Reading the interface between an antibody Fv and a DUF3263 protein

The target was the DUF3263 domain-containing protein of Tessaracoccus sp. OH4464_COT-324.

Target sequence: MVGNGANDWGQLSAHDAAVLDFEDSWDRTSSPKDQAIMERFGCSSAAYYQRLNLLLDDPAALSYKPVLVKRLLRLRSQRQVARGSELLR

Starting Fv, with heavy chain (HC) and light chain (LC) each numbered sequentially: VH: EVKLLESGGGLVQPGGSQKLSCAASGFTFEFEDMSWVRQAPGKGLEWIGEILTPNIYANYTPSLKDKFIISRDNAKNTLYLQMSKVRSEDTALYYCARSEDVPLDYWGQGTTLTVSS VL: DIVMTQAAFSNPVTLGTSASISCRSSKSVYDHDDYNPLYWYLQKPGQSPQLLIYQVSKRNSGVPDRFSSSGSGTDFTLRISRVEAEDVGVYYCAQAVGVSLTFGGGTKLEIK

A model of the two together, with the target as the first chain:
Amino acid sequence: MVGNGANDWGQLSAHDAAVLDFEDSWDRTSSPKDQAIMERFGCSSAAYYQRLNLLLDDPAALSYKPVLVKRLLRLRSQRQVARGSELLR
Amino acid sequence: EVKLLESGGGLVQPGGSQKLSCAASGFTFEFEDMSWVRQAPGKGLEWIGEILTPNIYANYTPSLKDKFIISRDNAKNTLYLQMSKVRSEDTALYYCARSEDVPLDYWGQGTTLTVSS
Amino acid sequence: DIVMTQAAFSNPVTLGTSASISCRSSKSVYDHDDYNPLYWYLQKPGQSPQLLIYQVSKRNSGVPDRFSSSGSGTDFTLRISRVEAEDVGVYYCAQAVGVSLTFGGGTKLEIK
Repeated sequence: MVGNGANDWGQLSAHDAAVLDFEDSWDRTSSPKDQAIMERFGCSSAAYYQRLNLLLDDPAALSYKPVLVKRLLRLRSQRQVARGSELLR
Repeated sequence: EVKLLESGGGLVQPGGSQKLSCAASGFTFEFEDMSWVRQAPGKGLEWIGEILTPNIYANYTPSLKDKFIISRDNAKNTLYLQMSKVRSEDTALYYCARSEDVPLDYWGQGTTLTVSS
Repeated sequence: DIVMTQAAFSNPVTLGTSASISCRSSKSVYDHDDYNPLYWYLQKPGQSPQLLIYQVSKRNSGVPDRFSSSGSGTDFTLRISRVEAEDVGVYYCAQAVGVSLTFGGGTKLEIK
């Protein structure tokens, strides 16, 4: 297994950083998230979660938002048996 | 009931290598992040690092990253700590710990590594 | 890395009175909105550390309500009302806002 790739000058695209910022700041009690995703990014929820899922495997994302990425990785592991993936929702 | 049992400590010579194990039960091991923490005699706690679920990333205290390798075998519910080029300052009690949503929410009893000539 | 600073000893306290333990971080312990990954662990003599407080102020299961914790930013305080003999030990704060977790140096609670 490759170790932690985080470093100070590793970068995400502006779009990817915005996706992580949005996910980190969005209150789970806030609704409707699908609507907010379309308003903020101009894409479907499916497309949003597909990108987020790919970001969890990017060391730059872990370095940028460690608490968020670690939590989402645990959720992904827990949900794969039940429904494929919560993140693809 | 959650159980974590460290093993593999003992006496090692300076410059040697050692591999510690942590046997886990009572939870779905592969879904959780796992950590190693050490405590030198009479000293405080020092976080060594962690391995994230299922095994995609290992993170380390920066000053320790070249000395330790953390790995896990999810089929055997076992966490490992590989140490290289040990020195007297590596003498410590080594704990494994689980990190669910809360870091280090359950700790084993530890295994003692003693480095002497 | 974020440095967590604690005094090595609390002021000695009389059983039944209150004690306070301070923890200061070199950078703000803040992740998003009202989520602050600041934790307290207790290591009683001869035992493994155990989780006491999470997210600054939430008590772990089984922790008596005489333990409370508060703070924000860089300054955090654990308070123990009605100190009992079983509270003797070393109290560690820790932050997990970054990739690495760091502990404070630990504060030993002493009874007069």

All structures and binding effects here were inferred by computation, not observed in experiments.

The first step, HC Val102→Tyr/LC Lys58→Asn, was flagged for a possible loss of predicted affinity. Neither position held a steady contact with the target before or after, so the contacts did not explain the loss. The starting design remained the reference, the best so far.

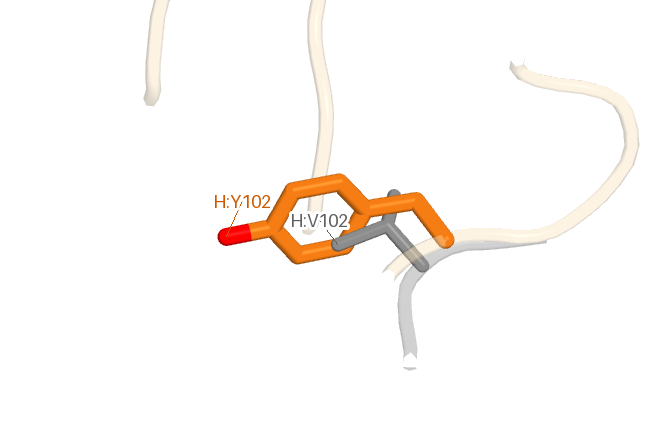
HC Val102→Tyr, with no target residue near enough to draw; close-ups show old side chains in gray, new ones in orange and target residues in blue. Only one of the repeated predictions is pictured each time, with dashes for its possible hydrogen bonds; the text goes by what most predictions agree on, which may be fewer bonds.

With HC Val102→Tyr/LC Asp31→Ser, predicted binding appeared greatly diminished. LC Asp31 had rested against target Val67, close to the like charge of target Asp24. Removing that repulsion might have seemed helpful, but the variant could not be placed reliably on the target, and neither swap was kept.

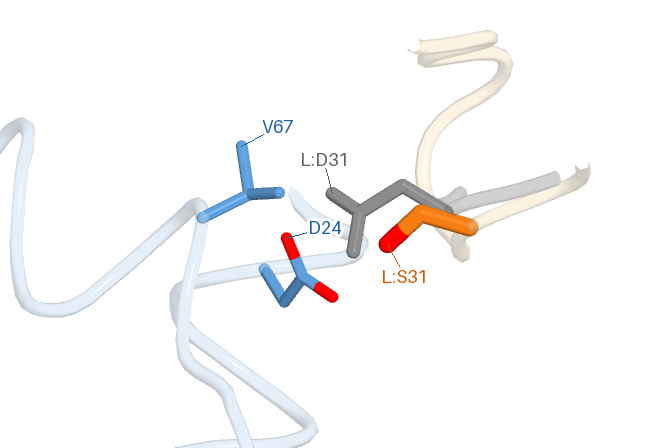
LC Asp31→Ser by target Asp24 and Val67, with the variant laid onto the earlier pose.

The HC Asp33→Trp/HC Val102→Tyr/LC Val97→Leu form was predicted to perform better than the reference, and replaced it. HC Asp33 had formed a salt bridge with target Arg74. Tryptophan instead lay against target Lys70, Leu73 and Arg74 and hydrogen-bonded to the Lys70 backbone. Lysine and arginine have long hydrocarbon stems, which suit a broad ring.

Meanwhile, HC Glu32 took over the salt bridge, the HC Glu30 backbone bonded to target Ser77, and HC Leu52 moved from target Leu62 and Lys70 to Leu73. With HC Tyr102 out of contact and LC Leu97 only grazing the target, tryptophan was the likeliest contributor, though it was never tested alone.

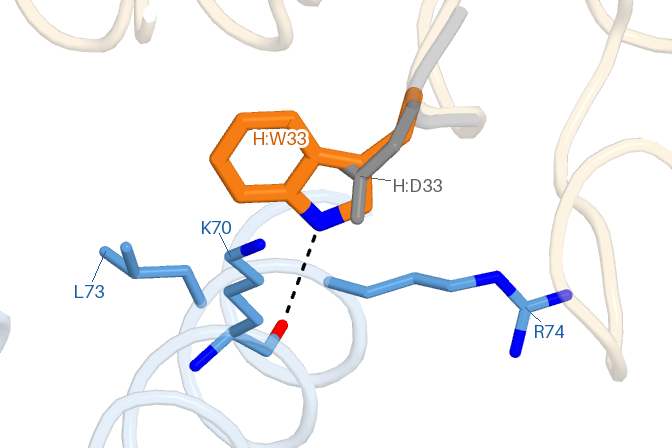
HC Asp33→Trp with target Lys70, Leu73 and Arg74.

According to the model, HC Phe31→His/HC Ser99→Tyr likely had little effect on binding. HC Phe31 had leaned on target Gln78 and Val81. Histidine retained Gln78 and gained a backbone hydrogen bond to target Ser77, but HC Glu30 lost its own, perhaps an even trade. HC residue 99 just brushed target Arg74 either way. The reference stood.

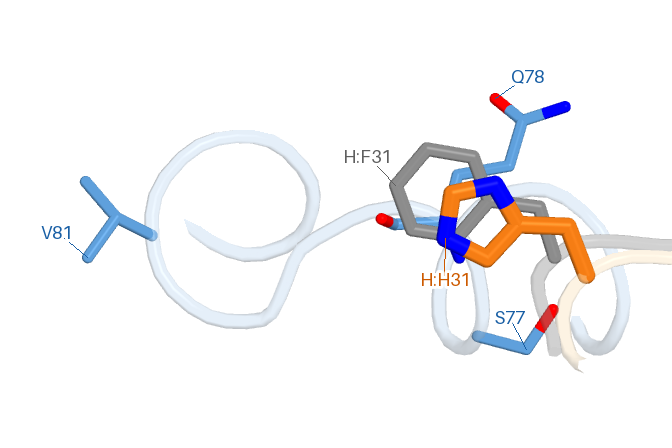
HC Phe31→His with target Ser77, Gln78 and Val81.

HC Phe31→Ser/HC Tyr57→Leu drew a flag for a possible gain in predicted affinity. Serine preserved the contacts with target Gln78 and Val81, so these did not require a large ring. HC residue 57 switched from target Asp57 to Leu73, a natural hydrophobic partner for leucine. Either swap could have helped, and both were carried forward.

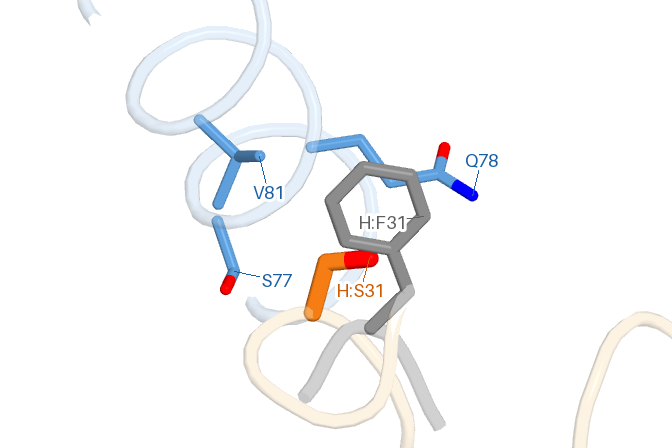
HC Phe31→Ser with target Ser77, Gln78 and Val81.

In the presence of HC Glu50→Lys/HC Leu52→Phe/HC Leu57→Ile, modelled binding appeared much weaker. HC Glu50 had been salt-bridged to target Lys70, while both leucines had touched target Leu73. No dependable pose emerged. Facing lysine with lysine was a plausible cause, as was reshaping the hydrophobic patch, and the swaps were dropped.

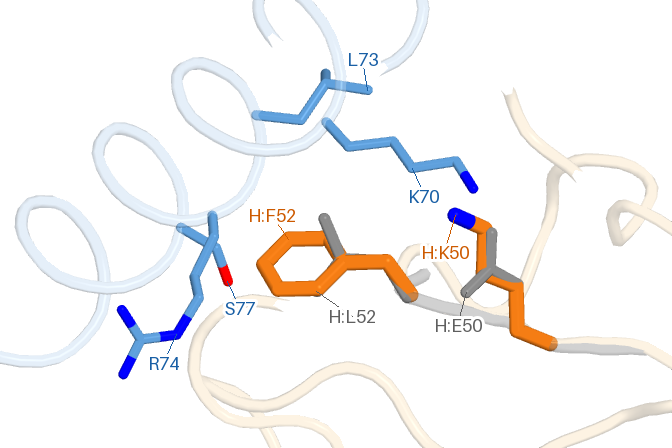
HC Leu52→Phe/HC Glu50→Lys near target Lys70, Leu73, Arg74 and Ser77, with the variant laid onto the earlier pose.

Against the target, the HC Thr28→Ile/HC Leu52→Glu form was predicted to do far worse than the reference. HC Thr28 had only skimmed target Val81, whereas HC Leu52 had sat against target Leu73 and Ser77. The new pose was uncertain, but pressing a carboxylate against a leucine was probably costly. Neither swap was retained.

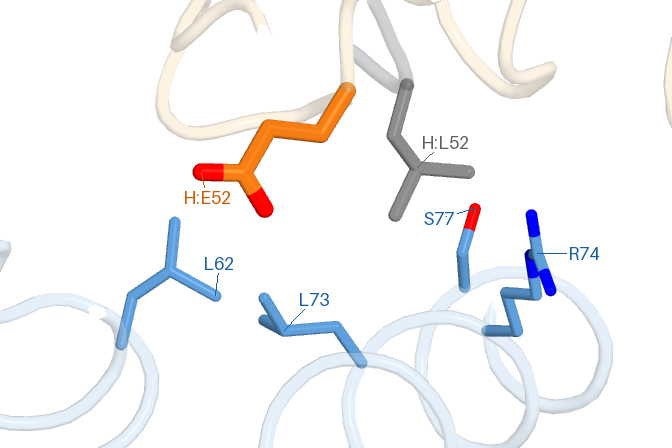
HC Leu52→Glu with target Leu62, Leu73, Arg74 and Ser77.

From what the model said, HC Asp101→Glu/LC Tyr35→Glu likely enhanced binding, and this became the reference. HC residue 101 went from a salt bridge with target Arg74 to a glancing touch, and LC residue 35 lost its contact with target Val67. These losses did not explain the gain. Extra negative charge may have suited this basic face of the target, but that remained conjecture.

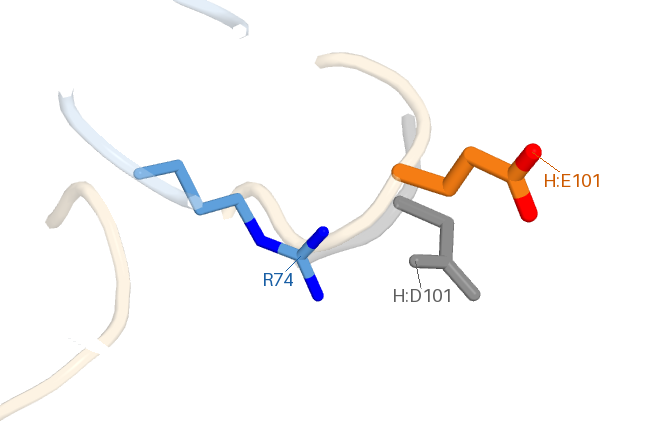
HC Asp101→Glu with target Arg74.

The flag on HC Ser31→His/HC Glu50→Tyr was a possible large loss of predicted affinity. In the reference, HC Ser31 touched target Ser77, Gln78 and Val81, but histidine reached only Gln78. Tyrosine still lay against target Lys70 but could not form glutamate's salt bridge, and the LC Val99 backbone also lost its hydrogen bond to that lysine. Proximity alone apparently did not replace charge pairing. The reference was unchanged.

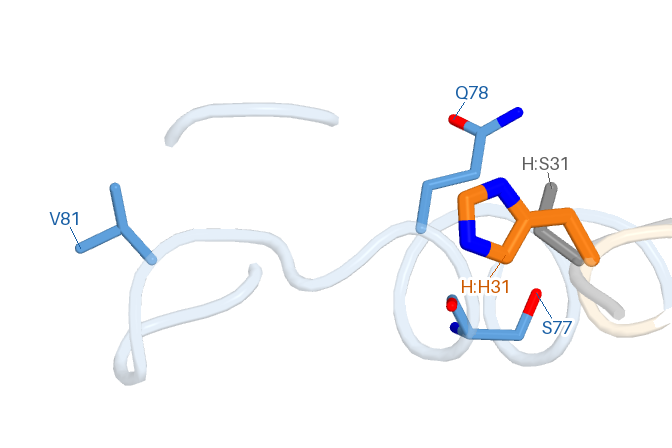
HC Ser31→His with target Ser77, Gln78 and Val81.

With HC Ser31→Lys/HC Glu101→Leu/LC Leu97→Gln, computed binding appeared sharply reduced, and the pose shifted. HC Lys31 only brushed target Ser77, HC Leu101 met target Gln78, and LC Gln97 stayed marginal. New light-chain contacts included a salt bridge from LC Asp33 to target Arg28. They apparently could not make up for HC Glu30 leaving target Ser77 and Val81, and HC Glu32 leaving target Arg74. The variant was set aside.

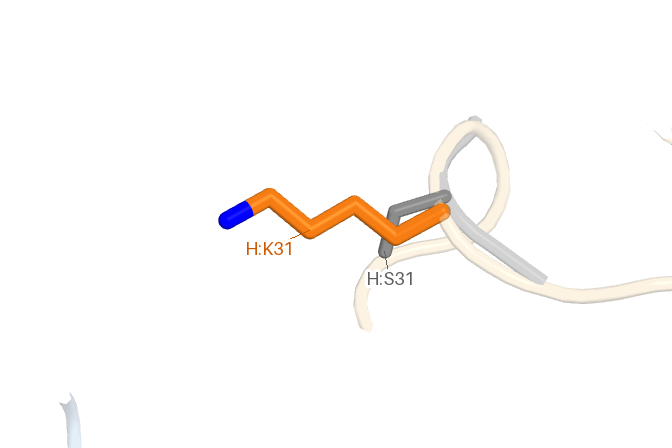
HC Ser31→Lys, with the old binder laid onto the new pose and no target residue near enough to draw.

The HC Ser31→His/HC Ser99→Glu form was predicted to perform worse than the reference, which stayed in place. HC Glu99 gained a salt bridge to target Lys70, but HC Glu50 no longer nestled against that lysine and LC Val99 lost its backbone bond to it. Histidine again touched only target Gln78, and HC Glu30 left target Val81. The new salt bridge seemed to come at the expense of existing contacts.

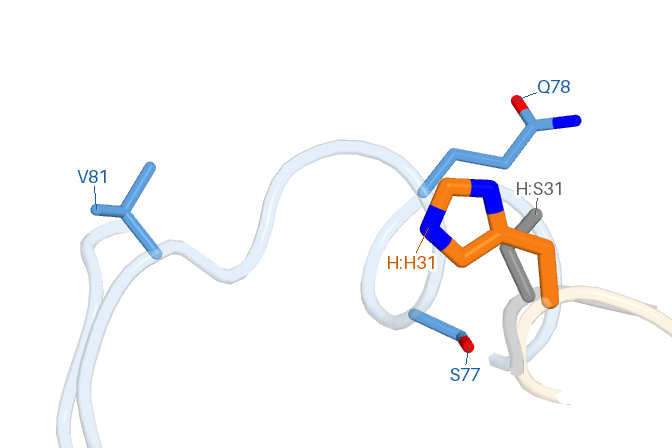
HC Ser31→His beside target Ser77, Gln78 and Val81.

By the model's account, HC Ser31→Met/HC Glu101→Trp/LC Leu97→Met likely diminished binding greatly. The variant lacked a trustworthy pose and was discarded. Methionine may have crowded the spot where serine met target Ser77, Gln78 and Val81, although phenylalanine had once been accommodated there. Losing the acid near target Arg74 was another possibility.

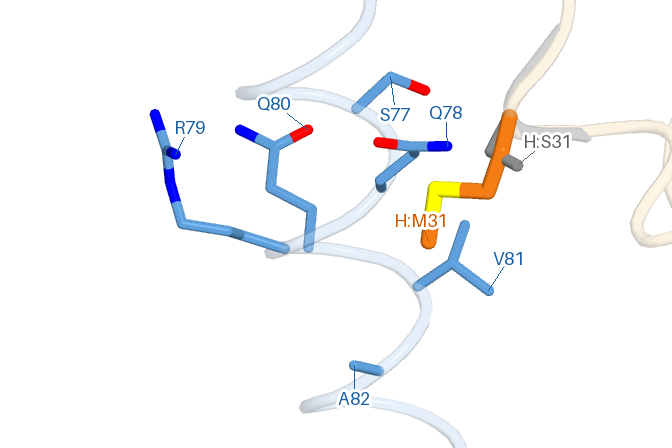
HC Ser31→Met near target Ser77 through Ala82, with the variant laid onto the earlier pose.

HC Leu52→Asn/LC Glu35→Lys was flagged for a possible steep drop in predicted affinity, and was not kept. The complex could not be modelled with confidence. LC Glu35 had made no steady contact, so suspicion fell more on trading a hydrophobic leucine for a polar amide beside target Leu73, though the charge reversal could have contributed.

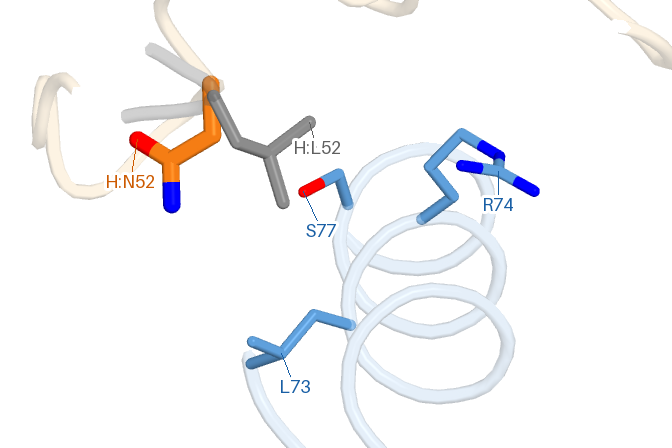
HC Leu52→Asn with target Leu73, Arg74 and Ser77.

In the presence of LC Glu35→Arg/LC Gly98→Asp, predicted binding appeared essentially unaffected. Where glutamate had made no lasting contact, arginine hydrogen-bonded to the backbone of target Asp24, but it also approached the like charge of target Arg71, and these effects may have cancelled. LC residue 98 remained at the fringe of target Pro66 and Lys70. The reference held, but LC position 35 evidently did not have to be acidic.

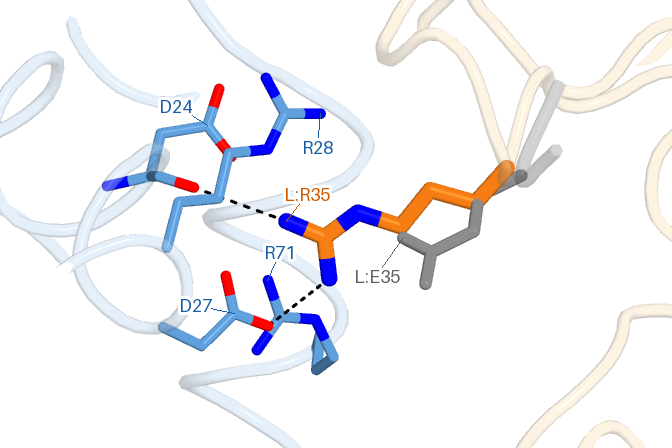
LC Glu35→Arg with target Asp24, Asp27, Arg28 and Arg71.

Against the target, the HC Trp33→Pro/LC Gly98→Ser form was computed to fare worse than the reference, and was dropped. Proline kept contact with target Arg74 but lost Leu73 and Lys70, and it had no donor to replace tryptophan's hydrogen bond. HC Ser31 and HC Leu52 also came away from target Ser77. Since LC residue 98 stayed peripheral, the result supported a central role for tryptophan.

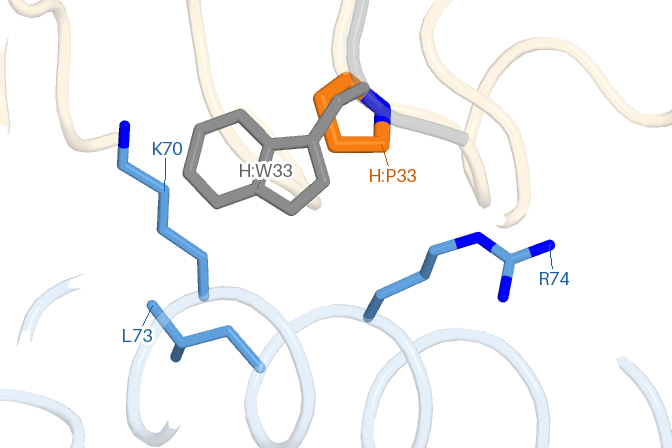
HC Trp33→Pro with target Lys70, Leu73 and Arg74.

The model suggested that HC Glu30→Arg/HC Ser99→Ile/LC Val99→Ile likely weakened binding severely. HC Glu30 had touched target Val81 and bonded through its backbone to target Ser77. LC Val99 had rested on target Leu62 and Pro66, with a backbone bond to target Lys70. Charge reversal or added bulk could have disturbed these footholds, but without a credible pose the cause stayed open, and the reference remained.

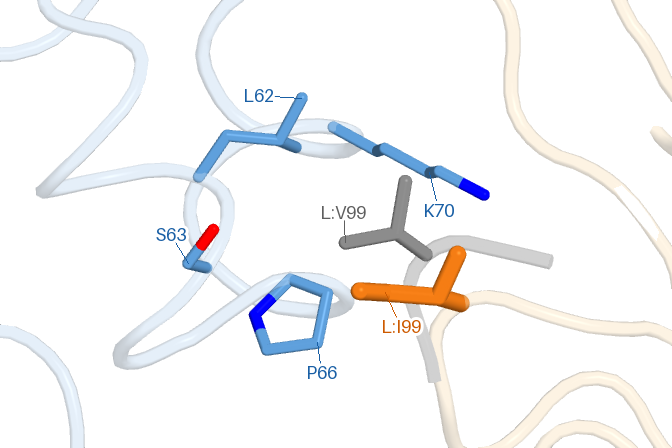
LC Val99→Ile with target Leu62, Ser63, Pro66 and Lys70.

The best design overall carried HC Phe31→Ser/HC Asp33→Trp/HC Tyr57→Leu/HC Asp101→Glu/HC Val102→Tyr/LC Tyr35→Glu/LC Val97→Leu. It was predicted to bind far better than the starting Fv, with a confidently modelled interface.

Its sequence: VH: EVKLLESGGGLVQPGGSQKLSCAASGFTFESEWMSWVRQAPGKGLEWIGEILTPNILANYTPSLKDKFIISRDNAKNTLYLQMSKVRSEDTALYYCARSEEYPLDYWGQGTTLTVSS VL: DIVMTQAAFSNPVTLGTSASISCRSSKSVYDHDDENPLYWYLQKPGQSPQLLIYQVSKRNSGVPDRFSSSGSGTDFTLRISRVEAEDVGVYYCAQALGVSLTFGGGTKLEIK

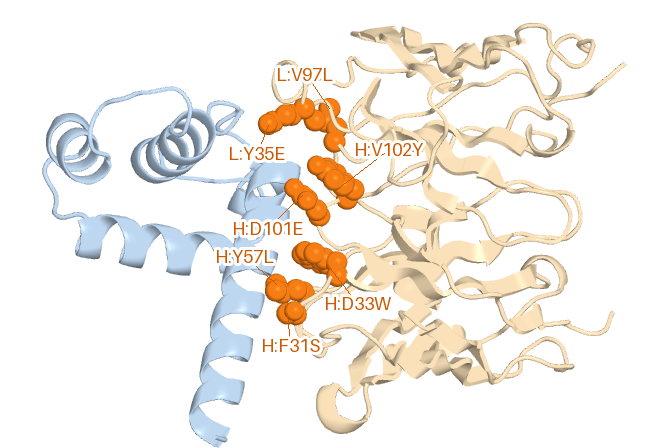
The final complex, with the target in pale blue, the binder in pale orange and side chains that differ from the start as orange spheres.

The predictions favored a binder centred on the helical target residues Lys70, Leu73 and Arg74. They favored a broad, hydrogen-bonding ring at HC Trp33, acids at HC Glu50 and HC Glu32 to pair with Lys70 and Arg74, and leucines at HC positions 52 and 57 against Leu73. Toward target Ser77, Gln78 and Val81, they preferred a small HC Ser31 beside HC Glu30. Backbone hydrogen bonds ran from HC Glu100 to target Arg74 and from LC Val99 to target Lys70, while LC Asp31 and LC His32 held the edge at target Val67 and Asp24.

Predicted binding suffered in variants that removed the acid at HC 50 or the ring at HC 33, replaced HC Leu52 with a polar or aromatic residue, or enlarged HC Ser31. Because swaps always came in groups, these preferences remained inferences. The predictions also cautioned against adding a salt bridge at the expense of the contacts already in place.